Target, the bacterial ribonuclease VapC: MIILDTNVVSALMAGGREPAVIDWLDALPRPSVWTTAITVLEVEFGLESMSAGRRHDLRRAAFGRLLKEILENRVLSFDAAAGRETAQLMAQRRRAGKPVDLRDAMIAGIARATRGTLATRNSRHFEASGIRIVNPWRGA

Starting binder, a nanobody numbered sequentially along its chain: QVQLVESGGALVQPGGSLRLSCAASGFTGRISAMRWYRQAPGKEREWVAGMYVLINSISYEDSVKGRFTISRDDARNTVYLQMNSLKPEDTAVYYCNVYSGRNYWGQGTQVTVSS

Here is the predicted structure of the unmutated complex.
Amino acid sequence: MIILDTNVVSALMAGGREPAVIDWLDALPRPSVWTTAITVLEVEFGLESMSAGRRHDLRRAAFGRLLKEILENRVLSFDAAAGRETAQLMAQRRRAGKPVDLRDAMIAGIARATRGTLATRNSRHFEASGIRIVNPWRGA
Amino acid sequence: QVQLVESGGALVQPGGSLRLSCAASGFTGRISAMRWYRQAPGKEREWVAGMYVLINSISYEDSVKGRFTISRDDARNTVYLQMNSLKPEDTAVYYCNVYSGRNYWGQGTQVTVSS
Repeated sequence: MIILDTNVVSALMAGGREPAVIDWLDALPRPSVWTTAITVLEVEFGLESMSAGRRHDLRRAAFGRLLKEILENRVLSFDAAAGRETAQLMAQRRRAGKPVDLRDAMIAGIARATRGTLATRNSRHFEASGIRIVNPWRGA
Repeated sequence: QVQLVESGGALVQPGGSLRLSCAASGFTGRISAMRWYRQAPGKEREWVAGMYVLINSISYEDSVKGRFTISRDDARNTVYLQMNSLKPEDTAVYYCNVYSGRNYWGQGTQVTVSS
């Protein structure tokens, strides 16, 4: 199970600008590729924040196709199991005197609850979270 | 056999237009991406425009935005690059790139913008 973070999804919606990400994704078995409800929240918020027009419509269509055609609606919910893992991660960071980012903690909690690997550009945001991380920009 | 056949490169004056074509054939797998790259003499190959075919997302290198348009003929598996308002800096060999399980490259077509 590979879980796409928001920056990976955004790179796919940007067309051929980041060929490494597209090529990396295409080499994966499709049933193994997921995203999270947190990523859906972030992308939809970005779309709702855009001015109405052609650019907005094209990006919304691209996101819709990504969800339907590539992910086949494989979107992980933030459920009670993810909530328990998230609470543990937040408490651990607080005890270590480190800042707590709620969205990062929720994504990590989902990945822990599902034993998934997180694909992200920002591997440092997830250090010491006890999850497997891959960075598509750093190659195979 | 997989083939990428590029055409449309020519000598044109500054401000002119060209349309490049890349006909893709022999692919047994799904074509996921179609791209244009270019290489000027003494420079590294650079990405110009690309299409992630599976979700119809398109993007351009900043120096060609508004002047170049990538498009696709779904029925013929052909990708085009319409190049308008050509500048001497656009002089290069233009390469078609297709991703289908791996990267495939065309042989290139020469575009020369000169008075």

The site on VapC comprises a loop, A14 to R17, and neighboring helices bearing hydrophobic residues (L12, M13, I22, L66, I70), acids (D23, D26) and several arginines. All structures and effects on binding are computed, and none has been tested experimentally. Each mutant is compared with the parent, the best design up to that point.

## Mutant 1: M51H/N103Q

The binder's M51, in CDR2, grazes target G16, while N103, in CDR3, hydrogen-bonds to target D23. M51H/N103Q is predicted to leave the binder's hold far looser. No reliable complex emerges, and the two swaps cannot be judged separately.

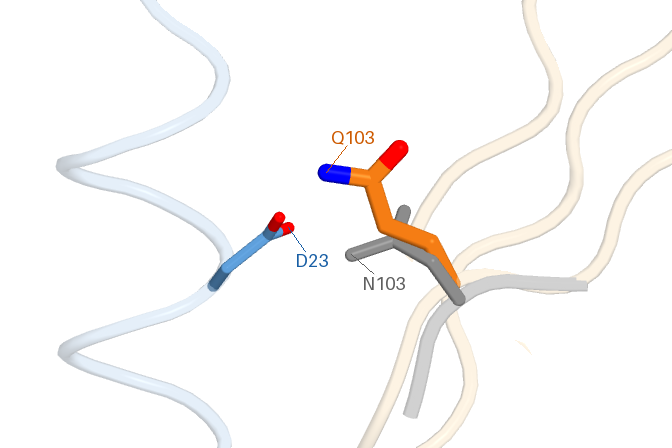
N103Q beside target D23, overlaid on the parent's pose, with the old side chain gray, the new one orange and the target blue. In every panel, a dashed line is a polar contact in that particular model; a bond that most other predictions lack is treated as absent in the text.

## Mutant 2: R35D

R35, in the binder's CDR1, lies against target P19 and forms a salt bridge with D23. With R35D, the complex is expected to form much less readily. The binder finds no convincing placement, perhaps because the new carboxylate is repelled by target D23.

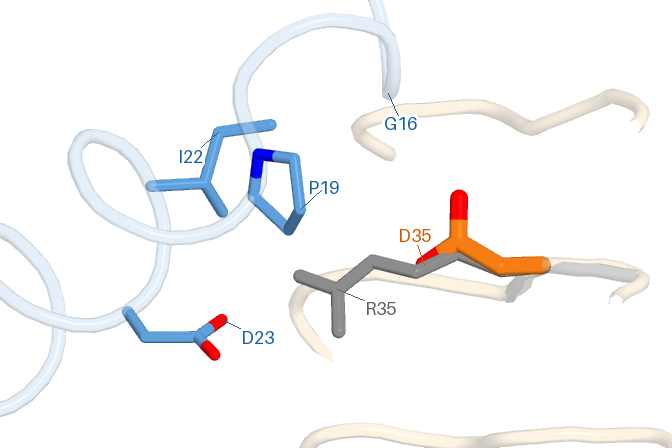
R35D overlaid on the parent's pose, with target G16, P19, I22 and D23.

## Mutant 3: G50V

The binder's G50, in CDR2, just brushes target G16. Introducing G50V sharply lowers predicted affinity. No dependable pose remains, suggesting that a branched side chain cannot fit so near the target loop.

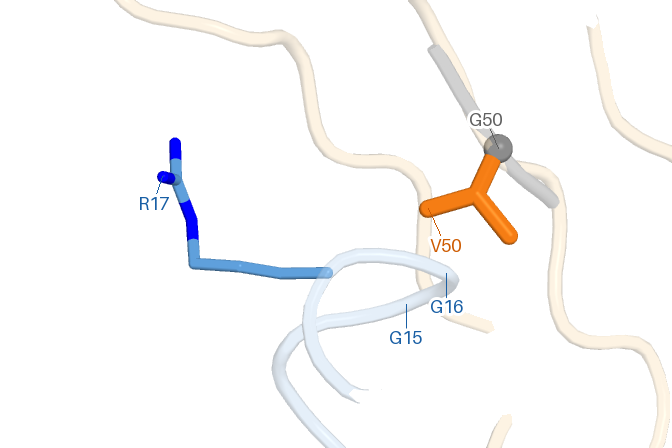
G50V overlaid on the parent's pose, with target G15, G16 and R17.

## Mutant 4: Y52N

Y52, in the binder's CDR2, rests on target L12, G15 and I22. Y52N registers as a predicted gain in affinity, and this mutant becomes the parent.

Asparagine keeps the contact with I22 and hydrogen-bonds to the L12 backbone. The binder's M51 gains a backbone-to-backbone bond with target G15, and its I55 reaches target M13 and A62. The smaller residue probably lets CDR2 settle closer, outweighing the loss of the R35 salt bridge and of hydrogen bonds from the binder's S32 and W47.

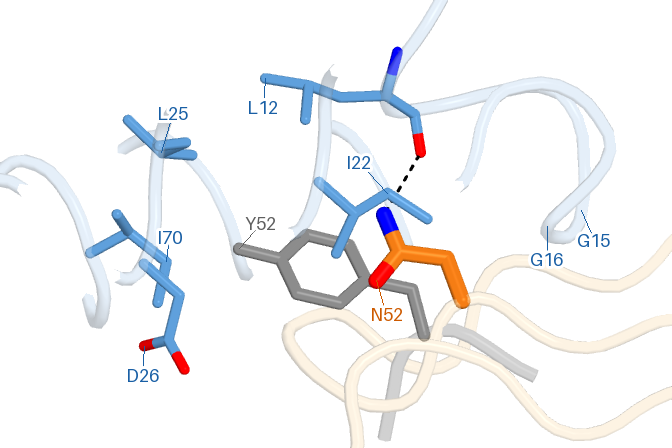
Y52N with target L12, G15, G16, I22, L25, D26 and I70.

## Mutant 5: S32F/G50I

The binder's S32, in CDR1, now sits against target I22, and G50 skims target G15. With S32F/G50I, the binder is modeled as binding far worse. It cannot be placed with confidence. Crowding at position 50 would agree with G50V, though phenylalanine may also contribute.

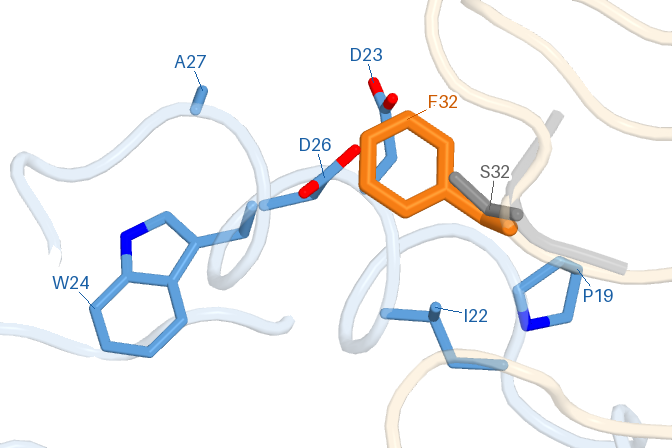
S32F overlaid on the parent's pose, with target P19, I22, D23, W24, D26 and A27.

## Mutant 6: S59M/Y99W

The binder's S59, in CDR2, only grazes target A14, G15 and R17, while Y99, in CDR3, contacts target P19, A20 and D23. S59M/Y99W leaves the predicted hold much tighter, and both swaps join Y52N in the parent.

Methionine lies along A14 and G15, and tryptophan covers P19 while hydrogen-bonding to D23. Elsewhere, the binder's A33, L54 and I58 pick up target G16, I70 and L58, respectively, although its R35 leaves P19. Fuller coverage of the loop and an indole able both to pack and to donate a hydrogen bond could each help, but neither swap is tested alone.

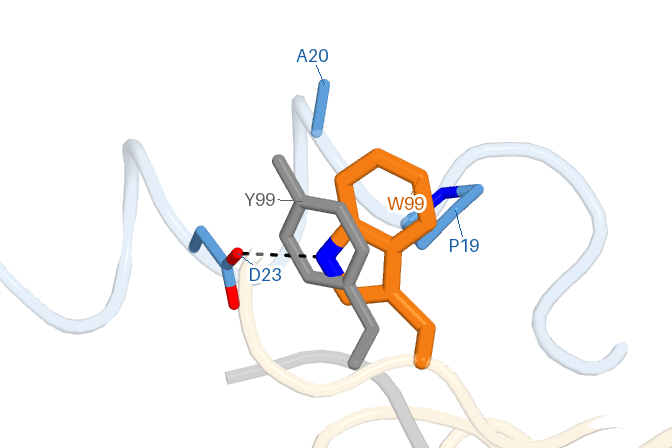
Y99W with target P19, A20 and D23.

## Mutant 7: S32D

In this parent, the binder's S32 touches target I22 and hydrogen-bonds to D23. After S32D, the complex is predicted to form far less readily. No credible pose is found, presumably because a hydroxyl that can donate to D23 gives way to a like charge.

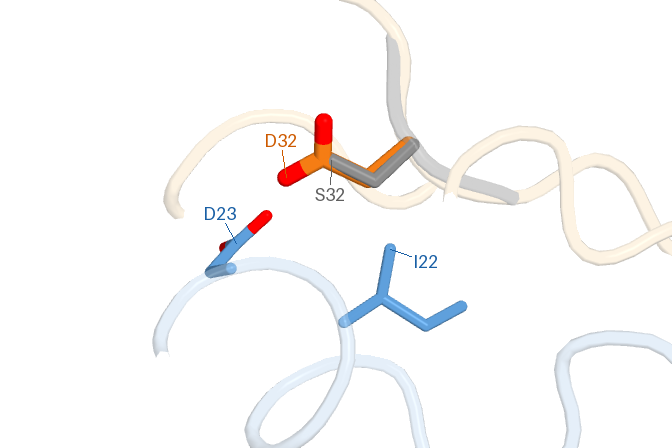
S32D overlaid on the parent's pose, with target I22 and D23.

## Mutant 8: L54F/S57T

In the binder's CDR2, L54 nestles against target I22, L25 and I70, while S57 touches target M13 and hydrogen-bonds to the M13 and G15 backbone. Introducing L54F/S57T greatly lowers computed affinity.

Phenylalanine keeps I22 but trades L25 and I70 for D26, and threonine meets A62 without serine's hydrogen bonds. The binder's I55 and M59 lose target A62 and G15, respectively. Either larger side chain could be unseating CDR2.

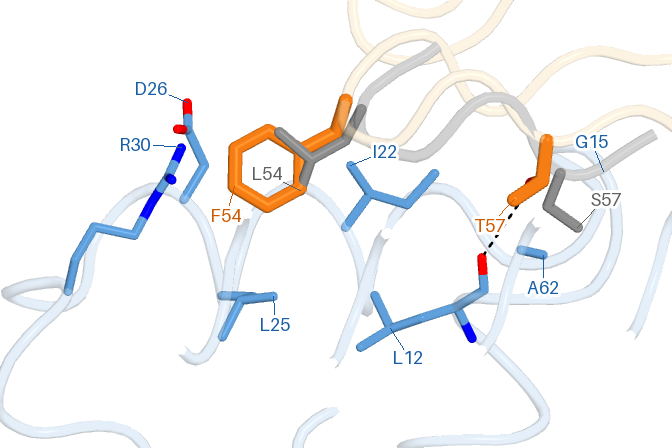
L54F/S57T with target L12, G15, I22, L25, D26, R30 and A62.

## Mutant 9: R35Y

The binder's R35 now hydrogen-bonds to the backbone of target G16. R35Y is flagged as a large predicted loss of affinity. The model yields no trustworthy complex, possibly because a rigid ring cannot bend around the target loop as arginine can.

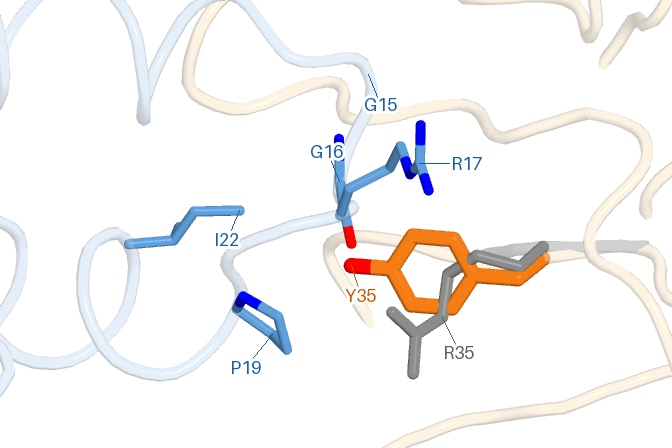
R35Y overlaid on the parent's pose, with target G15, G16, R17, P19 and I22.

## Mutant 10: S57A/G101Q

The binder's S57 bonds to the backbone of target M13 and G15, and G101, in CDR3, scarcely reaches target D23. With S57A/G101Q, predicted binding is about the same, and the parent is retained.

Alanine still touches M13, and glutamine remains marginal. The binder's Y60 gains target L58 as its M59 loses target G15. Serine's hydrogen bonds thus seem dispensable, unless the second swap masks a cost.

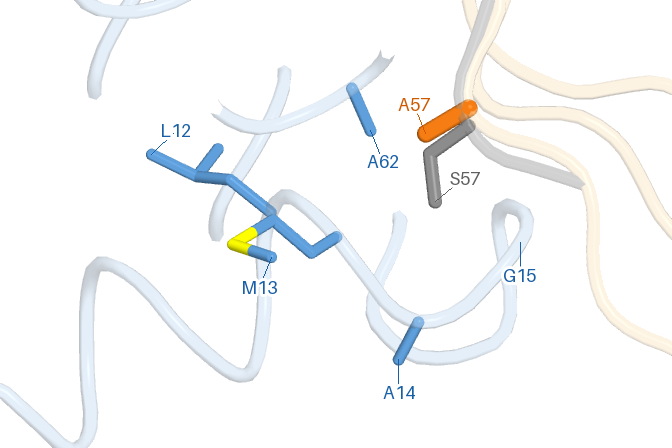
S57A with target L12, M13, A14, G15 and A62.

## Mutant 11: S57M

Here the binder's S57, tucked against target M13 and G15, is swapped alone. S57M leaves the modeled hold far looser.

Methionine contacts target M13, R59 and A62, but the hydrogen bonds disappear and the binder's I55 loses target I70. Since alanine appears tolerated, bulk is the likelier cause, which would also fit the threonine mutant.

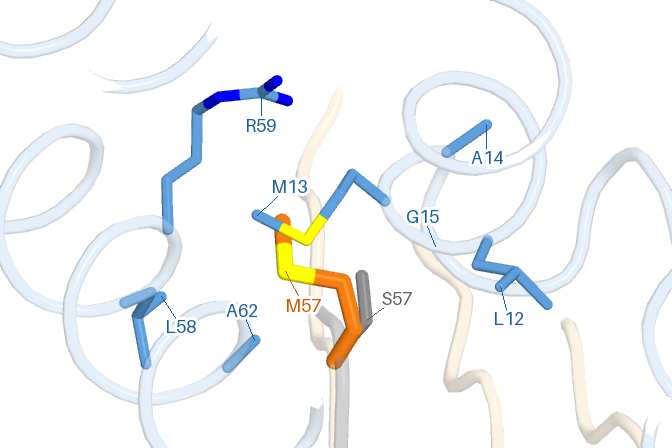
S57M with target L12, M13, A14, G15, L58, R59 and A62.

## Mutant 12: I58F

I58, in the binder's CDR2, leans on target L58. With I58F, the complex is expected to form less readily.

Phenylalanine keeps that contact, but the binder's M59 loses target G15, and its D62 loses a salt bridge to target R55. The ring may displace this edge of the interface, though each loss also occurs in a neutral mutant, so the contacts do not settle the cause.

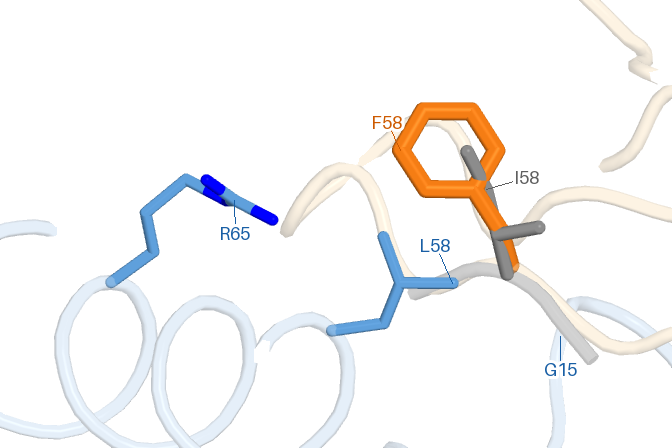
I58F with target G15, L58 and R65.

## Mutant 13: R35I

This swap again replaces the binder's R35, which bonds to the target G16 backbone. Introducing R35I keeps predicted affinity roughly level, and the parent stands.

Isoleucine packs against target G16 and P19, and the binder's W47 takes up a bond to the G16 backbone. The binder's S32 gains target D26 and its A33 shifts from G16 to P19, while its L54 and I58 lose target I70 and L58. These exchanges apparently balance. Position 35 seems to need no positive charge, despite rejecting aspartate and tyrosine.

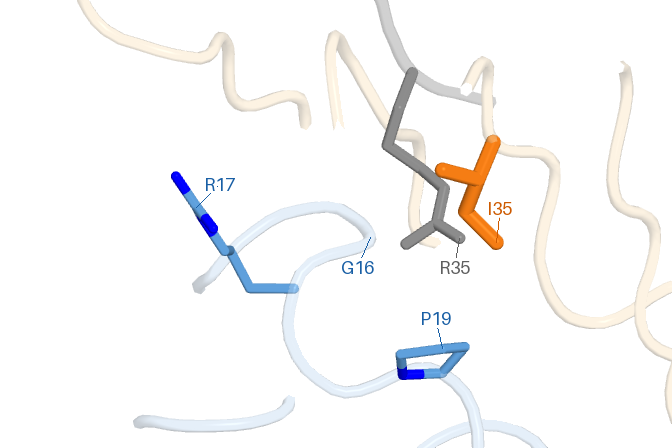
R35I with target G16, R17 and P19.

## Mutant 14: G101H

The binder's G101 lies at the rim, in faint contact with target D23. G101H registers as essentially neutral for predicted affinity and is not carried forward.

Histidine engages D23 no more than glycine does, and the salt bridge from the binder's D62 to target R55 lapses. As with glutamine, the side chain probably lies too far out to matter.

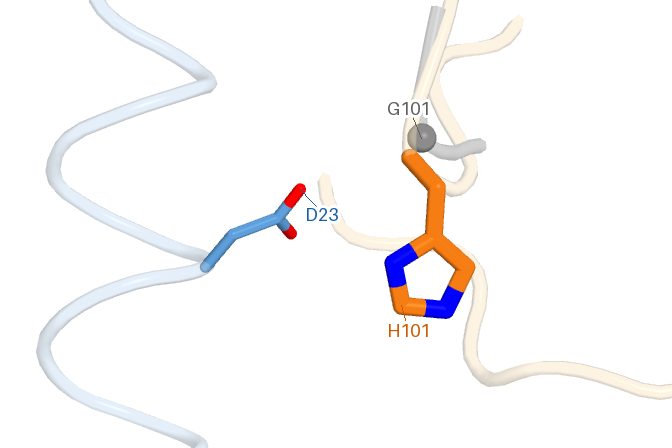
G101H with target D23.

## Mutant 15: S32T/I55R

The binder's S32 contacts target I22 and D23. Its I55, in CDR2, sits among target L12, A62, L66 and I70, with a backbone hydrogen bond to R65. With S32T/I55R, the binder is predicted to bind far worse.

The pose changes: threonine merely brushes target A27, and arginine lies on target D26, near the like charge of target R30. A charged residue plausibly cannot occupy the hydrophobic patch that isoleucine fills, although S32T may share the responsibility.

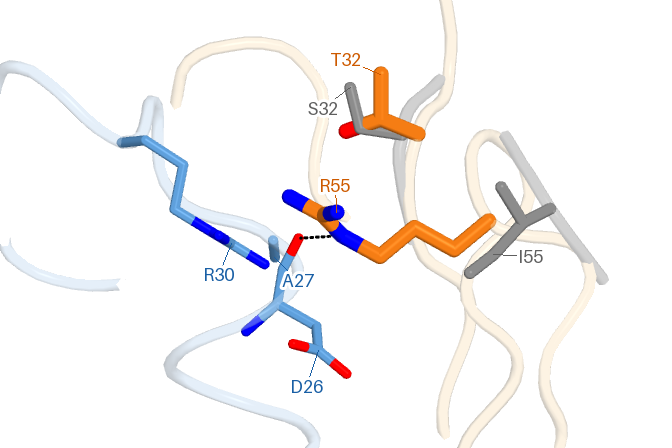
S32T/I55R with target D26, A27 and R30, the parent overlaid on the mutant's pose.

## Mutant 16: S32L/I55T

The same binder positions change, S32 beside target I22 and D23, and I55 in the hydrophobic patch. S32L/I55T leaves the expected hold far looser. No pose is convincing. Leucine cannot hydrogen-bond to D23 through its side chain, and threonine offers the patch less nonpolar surface, so either may be responsible.

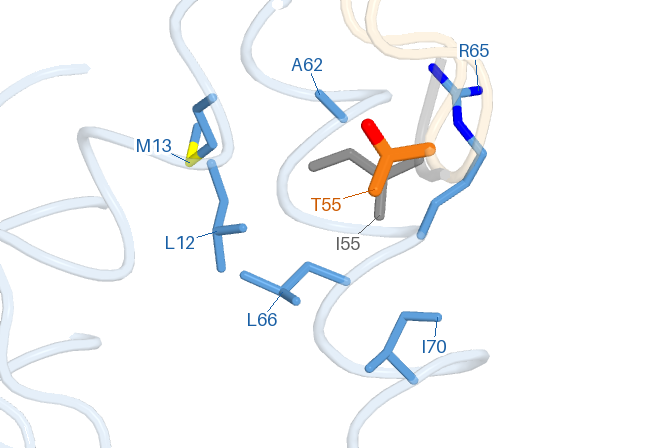
I55T overlaid on the parent's pose, with target L12, M13, A62, R65, L66 and I70.

## What the target favors

The best design is mutant 6, carrying Y52N/S59M/Y99W. It is predicted to bind far better than the starting nanobody, with a confidently modeled interface.

Its sequence: QVQLVESGGALVQPGGSLRLSCAASGFTGRISAMRWYRQAPGKEREWVAGMNVLINSIMYEDSVKGRFTISRDDARNTVYLQMNSLKPEDTAVYYCNVWSGRNYWGQGTQVTVSS

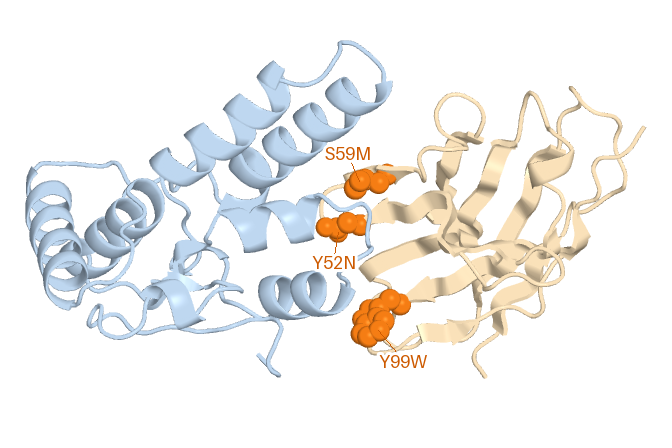
The final complex, with the target pale blue, the binder pale orange and the side chains that differ from the start as orange spheres.

The predictions favor a binder whose CDR2 fits closely against the target's loop and adjacent hydrophobic surface. Along the loop, they favor glycine at binder position 50, asparagine at 52 to bond with the target L12 backbone, and serine or probably alanine at 57. Aliphatic residues suit binder positions 54, 55 and 58, which meet target I22, L25, L58, L66 and I70, though only 58 is varied alone. Methionine at 59 and tryptophan at 99 are favored as a pair, covering target A14, G15 and P19.

Target D23 appears best served by hydrogen-bond donors, the binder's S32 and W99. Binder position 35 accepts arginine or isoleucine, and changes at 101 make little difference. The predictions argue against acids at 32 or 35, bulk at 50 or 57 and aromatic rings at 35 or 58, and more tentatively against larger residues at 32, a ring at 54 and polar or charged residues at 55.